The starting design is a 94-residue minibinder that lays its strands and loops against a mostly helical face of 7,8-dihydroneopterin aldolase from Enterobacteriaceae.

Target: MDIIFIKELTIMTYVGVYNWEKNRLQKLVLDLEISWNNQLAAISDNVVNCLNYEIITEVVISLVTGKHFSLIETVAENISDQLISQFKIPWILIKVSKPSAIPQASNVGVIIERGKR

Starting design: DEEELKEAKKILRKARKFLKKEVKKGSKRAKKALKIVKKLLKAKDFKKVKGSNLFSKTFKNGDSSLISKNMLLVNNPEDGPLLFVKKGKFKLLQ

Predicted starting complex, target first:
């Protein structure tokens, strides 16, 4: 099973629970690792691989930028649910980072893993 | 929300028009996508994706879709993605 990855996908969106966060775009950084099944591997031309990256990325962006989220955990859960259900992905690892959340830390975030390799 | 879903379904009507043209041109993938889009137009049980503007639908046979005002993804189990639409750009997938 091959692994497709998207590293440091950076999206500006509204996230958080505080009032000052409701009108200010914040950076979310996403790292995805996706196992790729044989159905999708049958389209193993370079063009097909580019299309899969593009569509997955556009879906992820749409999931994150549609409305305001309170929790990055919800962002991660939404992404895993939709990528698994829409693309029949057997396994996914998602890291959602919020670099600006804590001044004393360079990054804080969540990692979730769903499915079986 | 009924109103958000109604607004999102407008993209399905545009997709239907596009796909009918592609079917007349002989596209087998457009024919498959058109059948799913017709079912989506009649469906009432879309699931709201929490915290987003997206609605999801998966039929018992595995056909599935994500929709919003600005985005449409249509899939079947055999071929995967068939049609992707974003910001009025229609991409019929191989």
């Amino acid at each position: 099973m091959d692994i497709i990855f998207i590293k440091e996908l950076t999206i500006m969106t509204y996230v958080g629970v505080y009032n000052w966060e409701k009108n200010r775009l914040q950076k979310l950084v996403l790292d995805l690792e996706i196992s790729w099944n044989n159905q999708l591997a049958a389209i193993s031309d370079n063009v097909v691989n580019c299309l899969n990256y593009e569509i997955i990325t556009e879906v992820v962006i749409s999931l994150v930028t549609g409305k305001h989220f309170s929790l990055i955990e919800t962002v991660a859960e939404n992404i895993s649910d939709q990528l698994i259900s829409q693309f029949k992905i057997p396994w996914i690892l998602i890291k959602v980072s919020k670099p600006s959340a804590i001044p004393q830390a360079s990054n804080v975030g969540v990692i979730i893993e769903r499915g079986k390799r | 929300d009924e109103e958000e879903l109604k607004e999102a379904k407008k993209i399905l009507r545009k997709a239907r028009k596009f796909l009918k043209k592609e079917v007349k041109k002989g596209s087998k993938r457009a024919k498959k996508a058109l059948k799913i889009v017709k079912k989506l137009l009649k469906a009432k049980d879309f699931k709201k994706v929490k915290g987003s503007n997206l609605f999801s639908k998966t039929f018992k046979n595995g056909d599935s879709s994500l929709i919003s005002k600005n985005m449409l993804l249509v899939n079947n189990p055999e071929d995967g993605p068939l049609l992707f639409v974003k910001k009025g750009k229609f991409k019929l997938l191989q």

All structures and outcomes here are computed rather than measured, so real binding may differ.

Binder L54, M71, F84 and L93 cover the target's helical stretch from I55 to L63, while binder L66, L73 and P81 rest against target Q82, Q86 and F87. Binder S64, S65 and N75 hydrogen-bond to target Q86. Salt bridges join binder E4, K86 and K91 to target K67, E58 and E54, respectively. Every edit below is to the binder.

## Position 71

Might the M71->F variant bind more poorly than the start? Yes, poorer binding is expected. On strand 3, methionine lies against target V59. Phenylalanine also reaches target E58, and binder L73 and K86 gain packing, so lost contact is not the explanation. A rigid ring may fit less comfortably than a flexible chain.

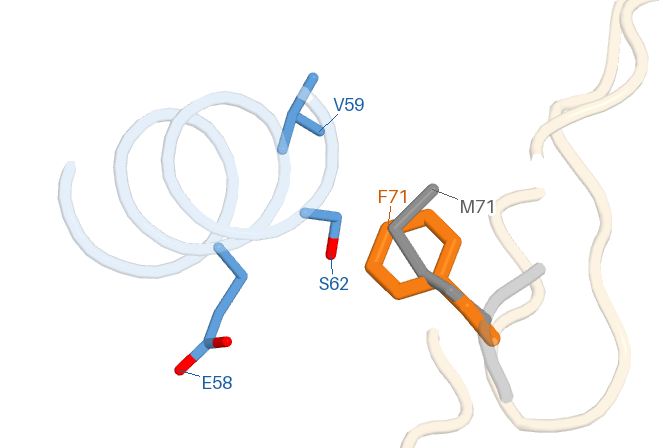
M71->F beside target E58, V59 and S62, with the old side chain gray, the new one orange and target residues blue. Dashes in these pictures mark polar contacts in a single prediction; the description keeps to bonds found in a majority of the models.

## Position 56

Would S56->R help or hurt the interaction? It is predicted to hurt badly. The strand 1 serine only grazes target Q82 and Q86, and the arginine variant cannot be placed reliably. There may be too little room for a long, charged side chain. The start remains the running best.

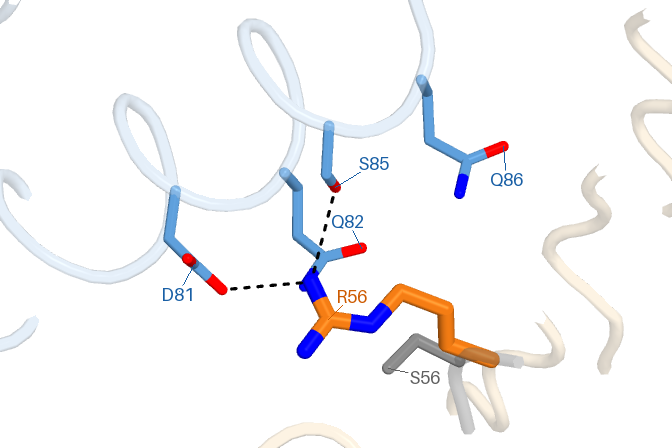
S56->R with target D81, Q82, S85 and Q86.

## Position 75

How would N75->S change engagement with the target? It should strengthen it, and the variant becomes the running best. Asparagine on strand 3 already hydrogen-bonds to target Q86. Serine does too, while also packing against that residue and bonding to its backbone. The shorter side chain probably allows a closer fit, although binder V49 loses contact with target Q82.

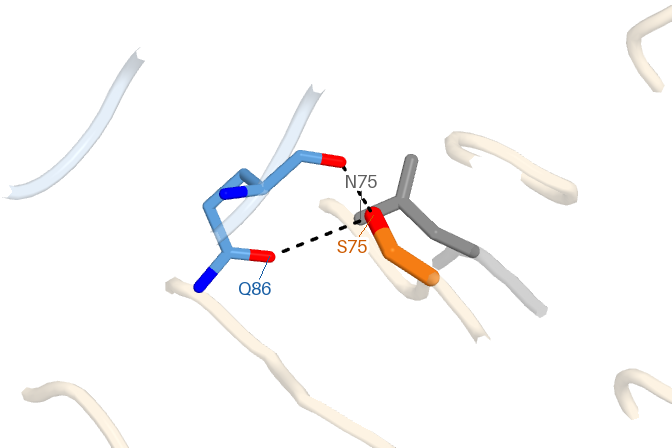
N75->S with target Q86.

## Position 71 again

Is binding lost with M71->Y? Yes, predicted binding declines sharply. In the running best, methionine merely brushes target S62, whereas tyrosine presses against V59 and S62. Both aromatic replacements add contact yet fare worse, suggesting that this spot tolerates bulky rings poorly. M71 stays.

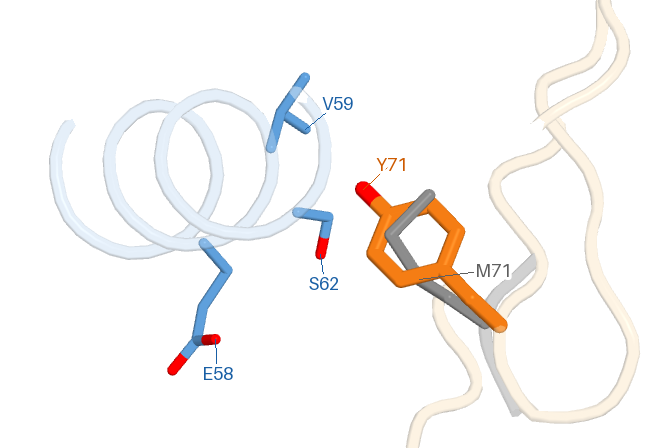
M71->Y with target E58, V59 and S62.

## Position 48

Is K48->Y likely to make the binder stickier? Yes, it is predicted to be stickier, and the edit is kept. The loop lysine sits near target K67, another positive charge. Neutral tyrosine hardly touches K67, so relief of repulsion is a plausible explanation. Binder S52 also gains packing against target L63.

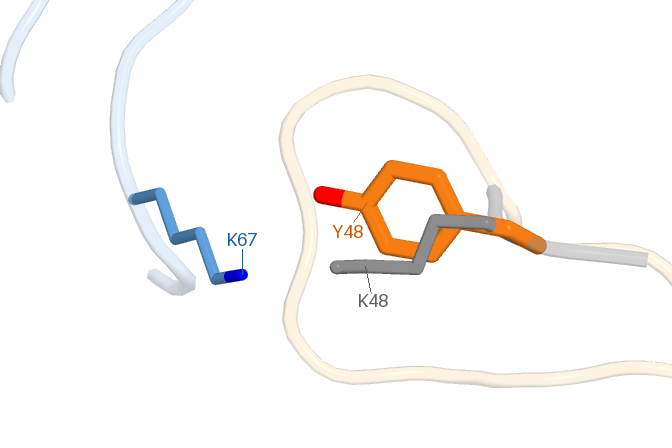
K48->Y with target K67.

## Positions 64, 78 and 91

Suppose S64->Q, E78->D and K91->R arrive together: what happens to binding? Predicted binding decreases, and the set is dropped. On strand 2, glutamine keeps serine's bond to target Q86 and adds bonds to target S85. The backbones of binder P77 and D78 now bond to target K88, and R91 retains the bridge to target E54. However, binder S65 and S75 each lose a backbone-involving bond with target Q86, which may outweigh those gains.

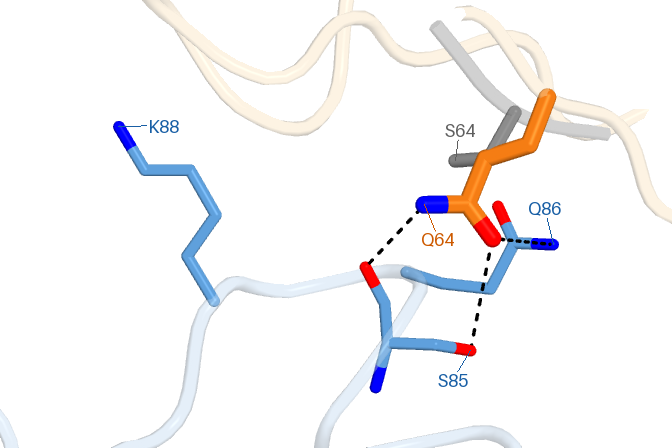
S64->Q with target S85, Q86 and K88.

## Position 78

Might E78->D alone be expected to bind more poorly? No, binding should be similar. Neither acidic side chain holds a steady contact with the target from this loop, which probably explains why shortening it matters little. E78 stays.

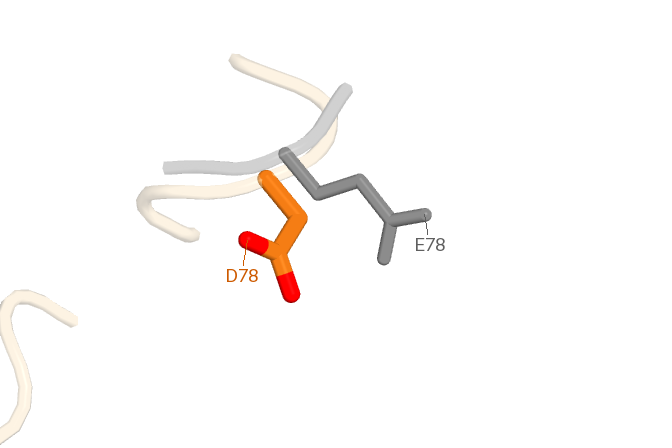
E78->D, with no target residue near enough to draw.

## Position 91

Would K91->R alone help or hurt? Neither, really, according to the prediction, and it is not adopted. Either positive side chain bridges from strand 5 to target E54, and a new backbone bond from binder P77 to target K88 brings no clear benefit. With E78->D also neutral alone, S64->Q is the likeliest cause of the earlier trio's decline.

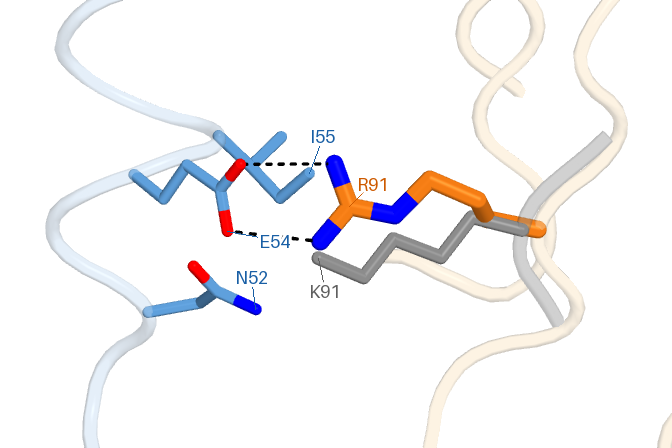
K91->R with target N52, E54 and I55.

## Positions 57, 62 and 64

How would K57->E, G62->T and S64->T change engagement? They are expected to weaken it greatly and are discarded. Position 57 has no steady target contact either way, and T64 still bonds to target Q86. On strand 2, T62 loses glycine's backbone bond to target K88, perhaps because a branched residue restricts the backbone. Binder E4 and G51 also lose their links to target K67. No single edit can be blamed.

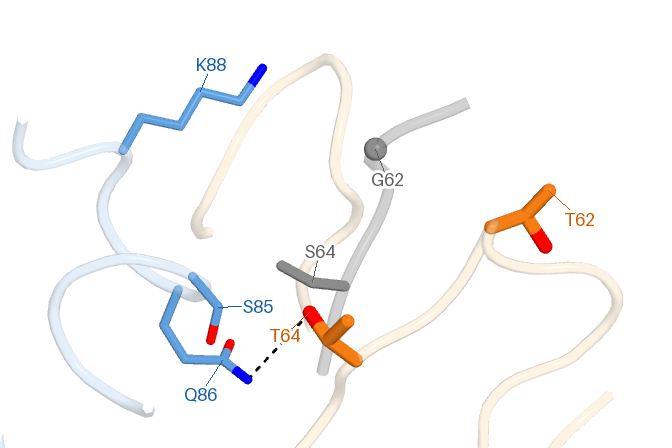
S64->T and G62->T with target S85, Q86 and K88.

## Positions 55, 77 and 91

Is binding lost with F55->Y, P77->K and K91->R? No, a gain is predicted, and all three enter the running best. Where lysine bridges to target E54 alone, arginine now spans E54 and E58, as its broad charged tip permits. Before and after, position 55 on strand 1 lacks steady contact and loop position 77 only skims target K88. Because K91->R alone changes little, the credit belongs to the combination.

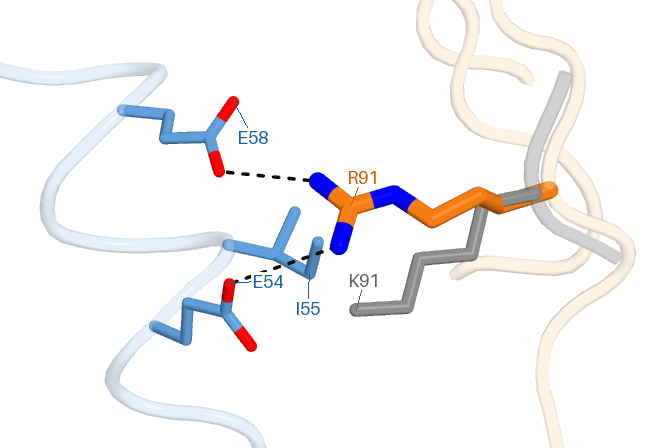
K91->R with target E54, I55 and E58.

## Positions 52, 56 and 75

Are S52->N, S56->A and S75->D likely to make the binder stickier? No, it is predicted to be far less sticky, and none is kept. Binder S52 and S56 touch the target only lightly, while S75 bonds to the backbone of target Q86. Aspartate may put an unwelcome charge there, but the variant has no dependable placement, so the cause stays uncertain.

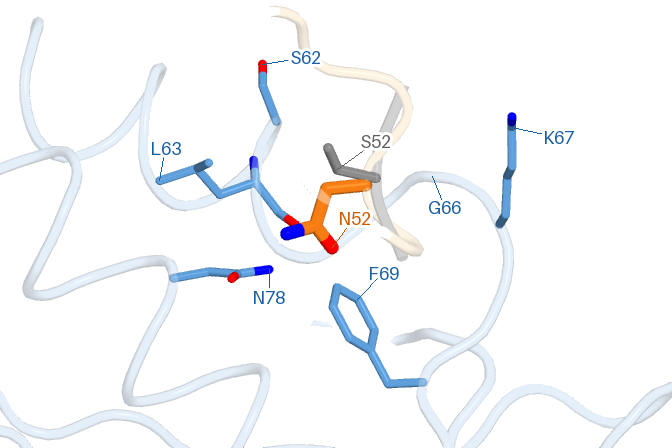
S52->N, with the variant laid onto the earlier design's pose, near target S62, L63, G66, K67, F69 and N78.

## Positions 48, 84 and 94

What happens to binding if Y48->F, F84->H and Q94->R are introduced? Modelled binding falls steeply, so the running best stands. Position 48 still just brushes target K67. On strand 4, histidine keeps phenylalanine's contact with target I55 but trades packing on E58 for a hydrogen bond. At the binder's end, arginine largely gives up glutamine's contact with target V48. Reduced packing may be responsible, though the edits are not separated.

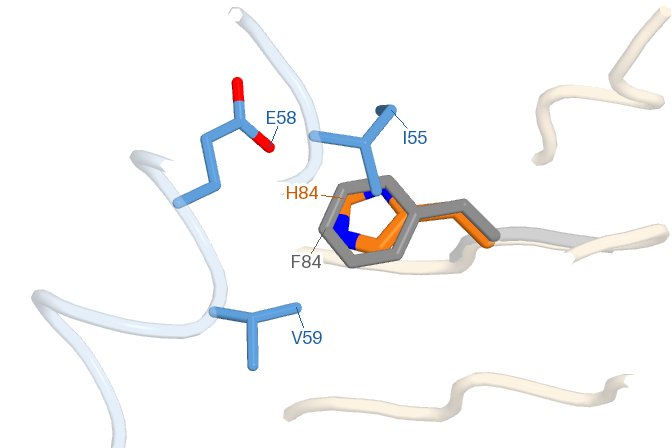
F84->H with target I55, E58 and V59.

## Position 76

Might the N76->G variant bind more poorly? No, similar binding is expected. This loop position makes only glancing contact with target K88 in either form, so its side chain seems to contribute little. N76 stays.

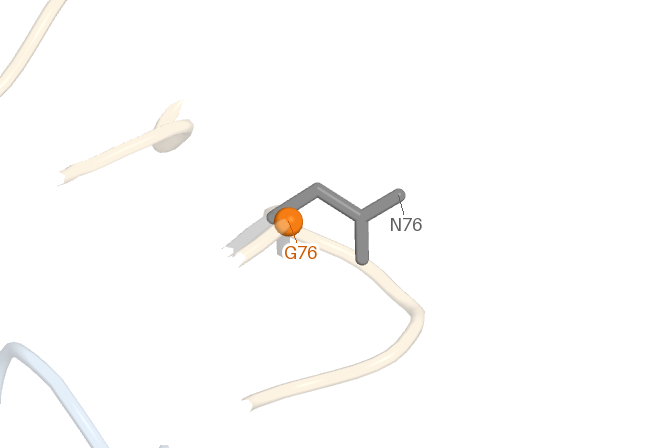
N76->G, with no target residue close enough to show.

## Positions 57, 77 and 84

Would K57->R, K77->M and F84->I help or hurt? Neither, by prediction, and they are left out. Position 57 stays at the fringe of target Q86. Methionine settles against target K88, which lysine only skims, while isoleucine keeps contact with target I55 but loses E58. These changes may cancel, or each may be small.

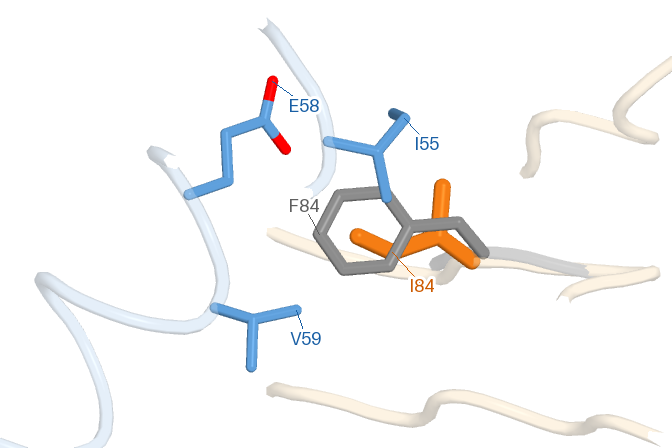
F84->I with target I55, E58 and V59.

## Position 75 again

How would S75->L change engagement? It should weaken it severely, so serine stays. Leucine rests against target Q86, but its side chain cannot replace serine's hydrogen bond to that backbone. Binder S65 also loses its bond to Q86, and binder G62 and S64 lose theirs to target K88. The extra nonpolar bulk probably disturbs the whole polar network.

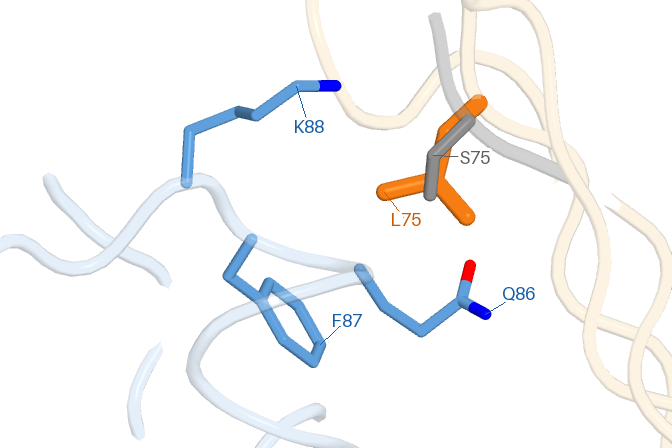
S75->L with target Q86, F87 and K88.

## Positions 62, 84 and 94

Is binding lost with G62->Y, F84->T and Q94->Y? Yes, a large decline is predicted, and the edits are dropped. In the running best, G62 bonds to target K88, F84 covers target I55 and E58, and Q94 meets target V48. The variant's placement is too uncertain to tell which change matters.

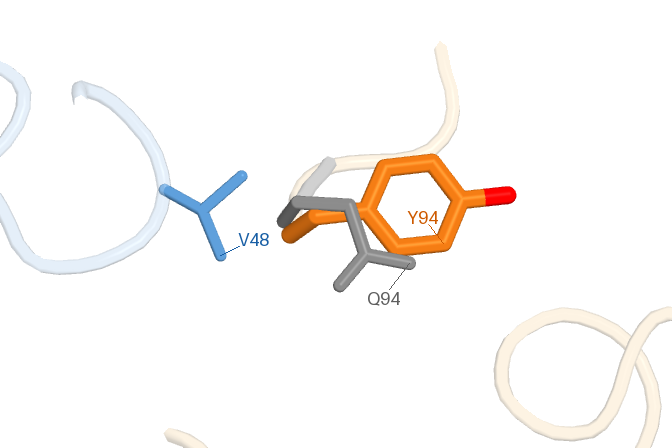
Q94->Y near target V48, with the variant laid onto the earlier design's pose.

## What the predictions favor

The best design overall carries K48->Y, F55->Y, N75->S, P77->K and K91->R. It is predicted to bind far better than the start, with a confidently modelled interface.

Final design: DEEELKEAKKILRKARKFLKKEVKKGSKRAKKALKIVKKLLKAKDFKYVKGSNLYSKTFKNGDSSLISKNMLLVSNKEDGPLLFVKKGKFRLLQ

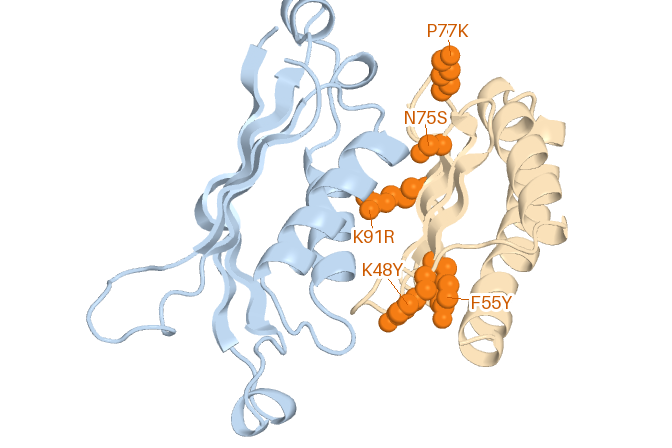
The final complex, with the target pale blue, the binder pale orange and side chains that differ from the start as orange spheres.

The predictions favor nonpolar side chains over the target's helices: binder F84 and L93 on I55, binder L54 on S62 and L63, and binder L66, L73 and P81 around Q82, Q86 and F87. Beside these, they favor small residues at binder G62, S64, S65 and S75, which hydrogen-bond to target Q86 and K88. Serine at 75 has the most direct support.

They also favor complementary charge, with binder R91 facing target E54 and E58, and with binder E4 and an uncharged position 48 near target K67. They argue against aromatic rings at binder position 71, arginine at 56, leucine at 75 and probably glutamine at 64. Replacing G62 or making position 84 polar also looks risky, although that evidence comes only from combined edits.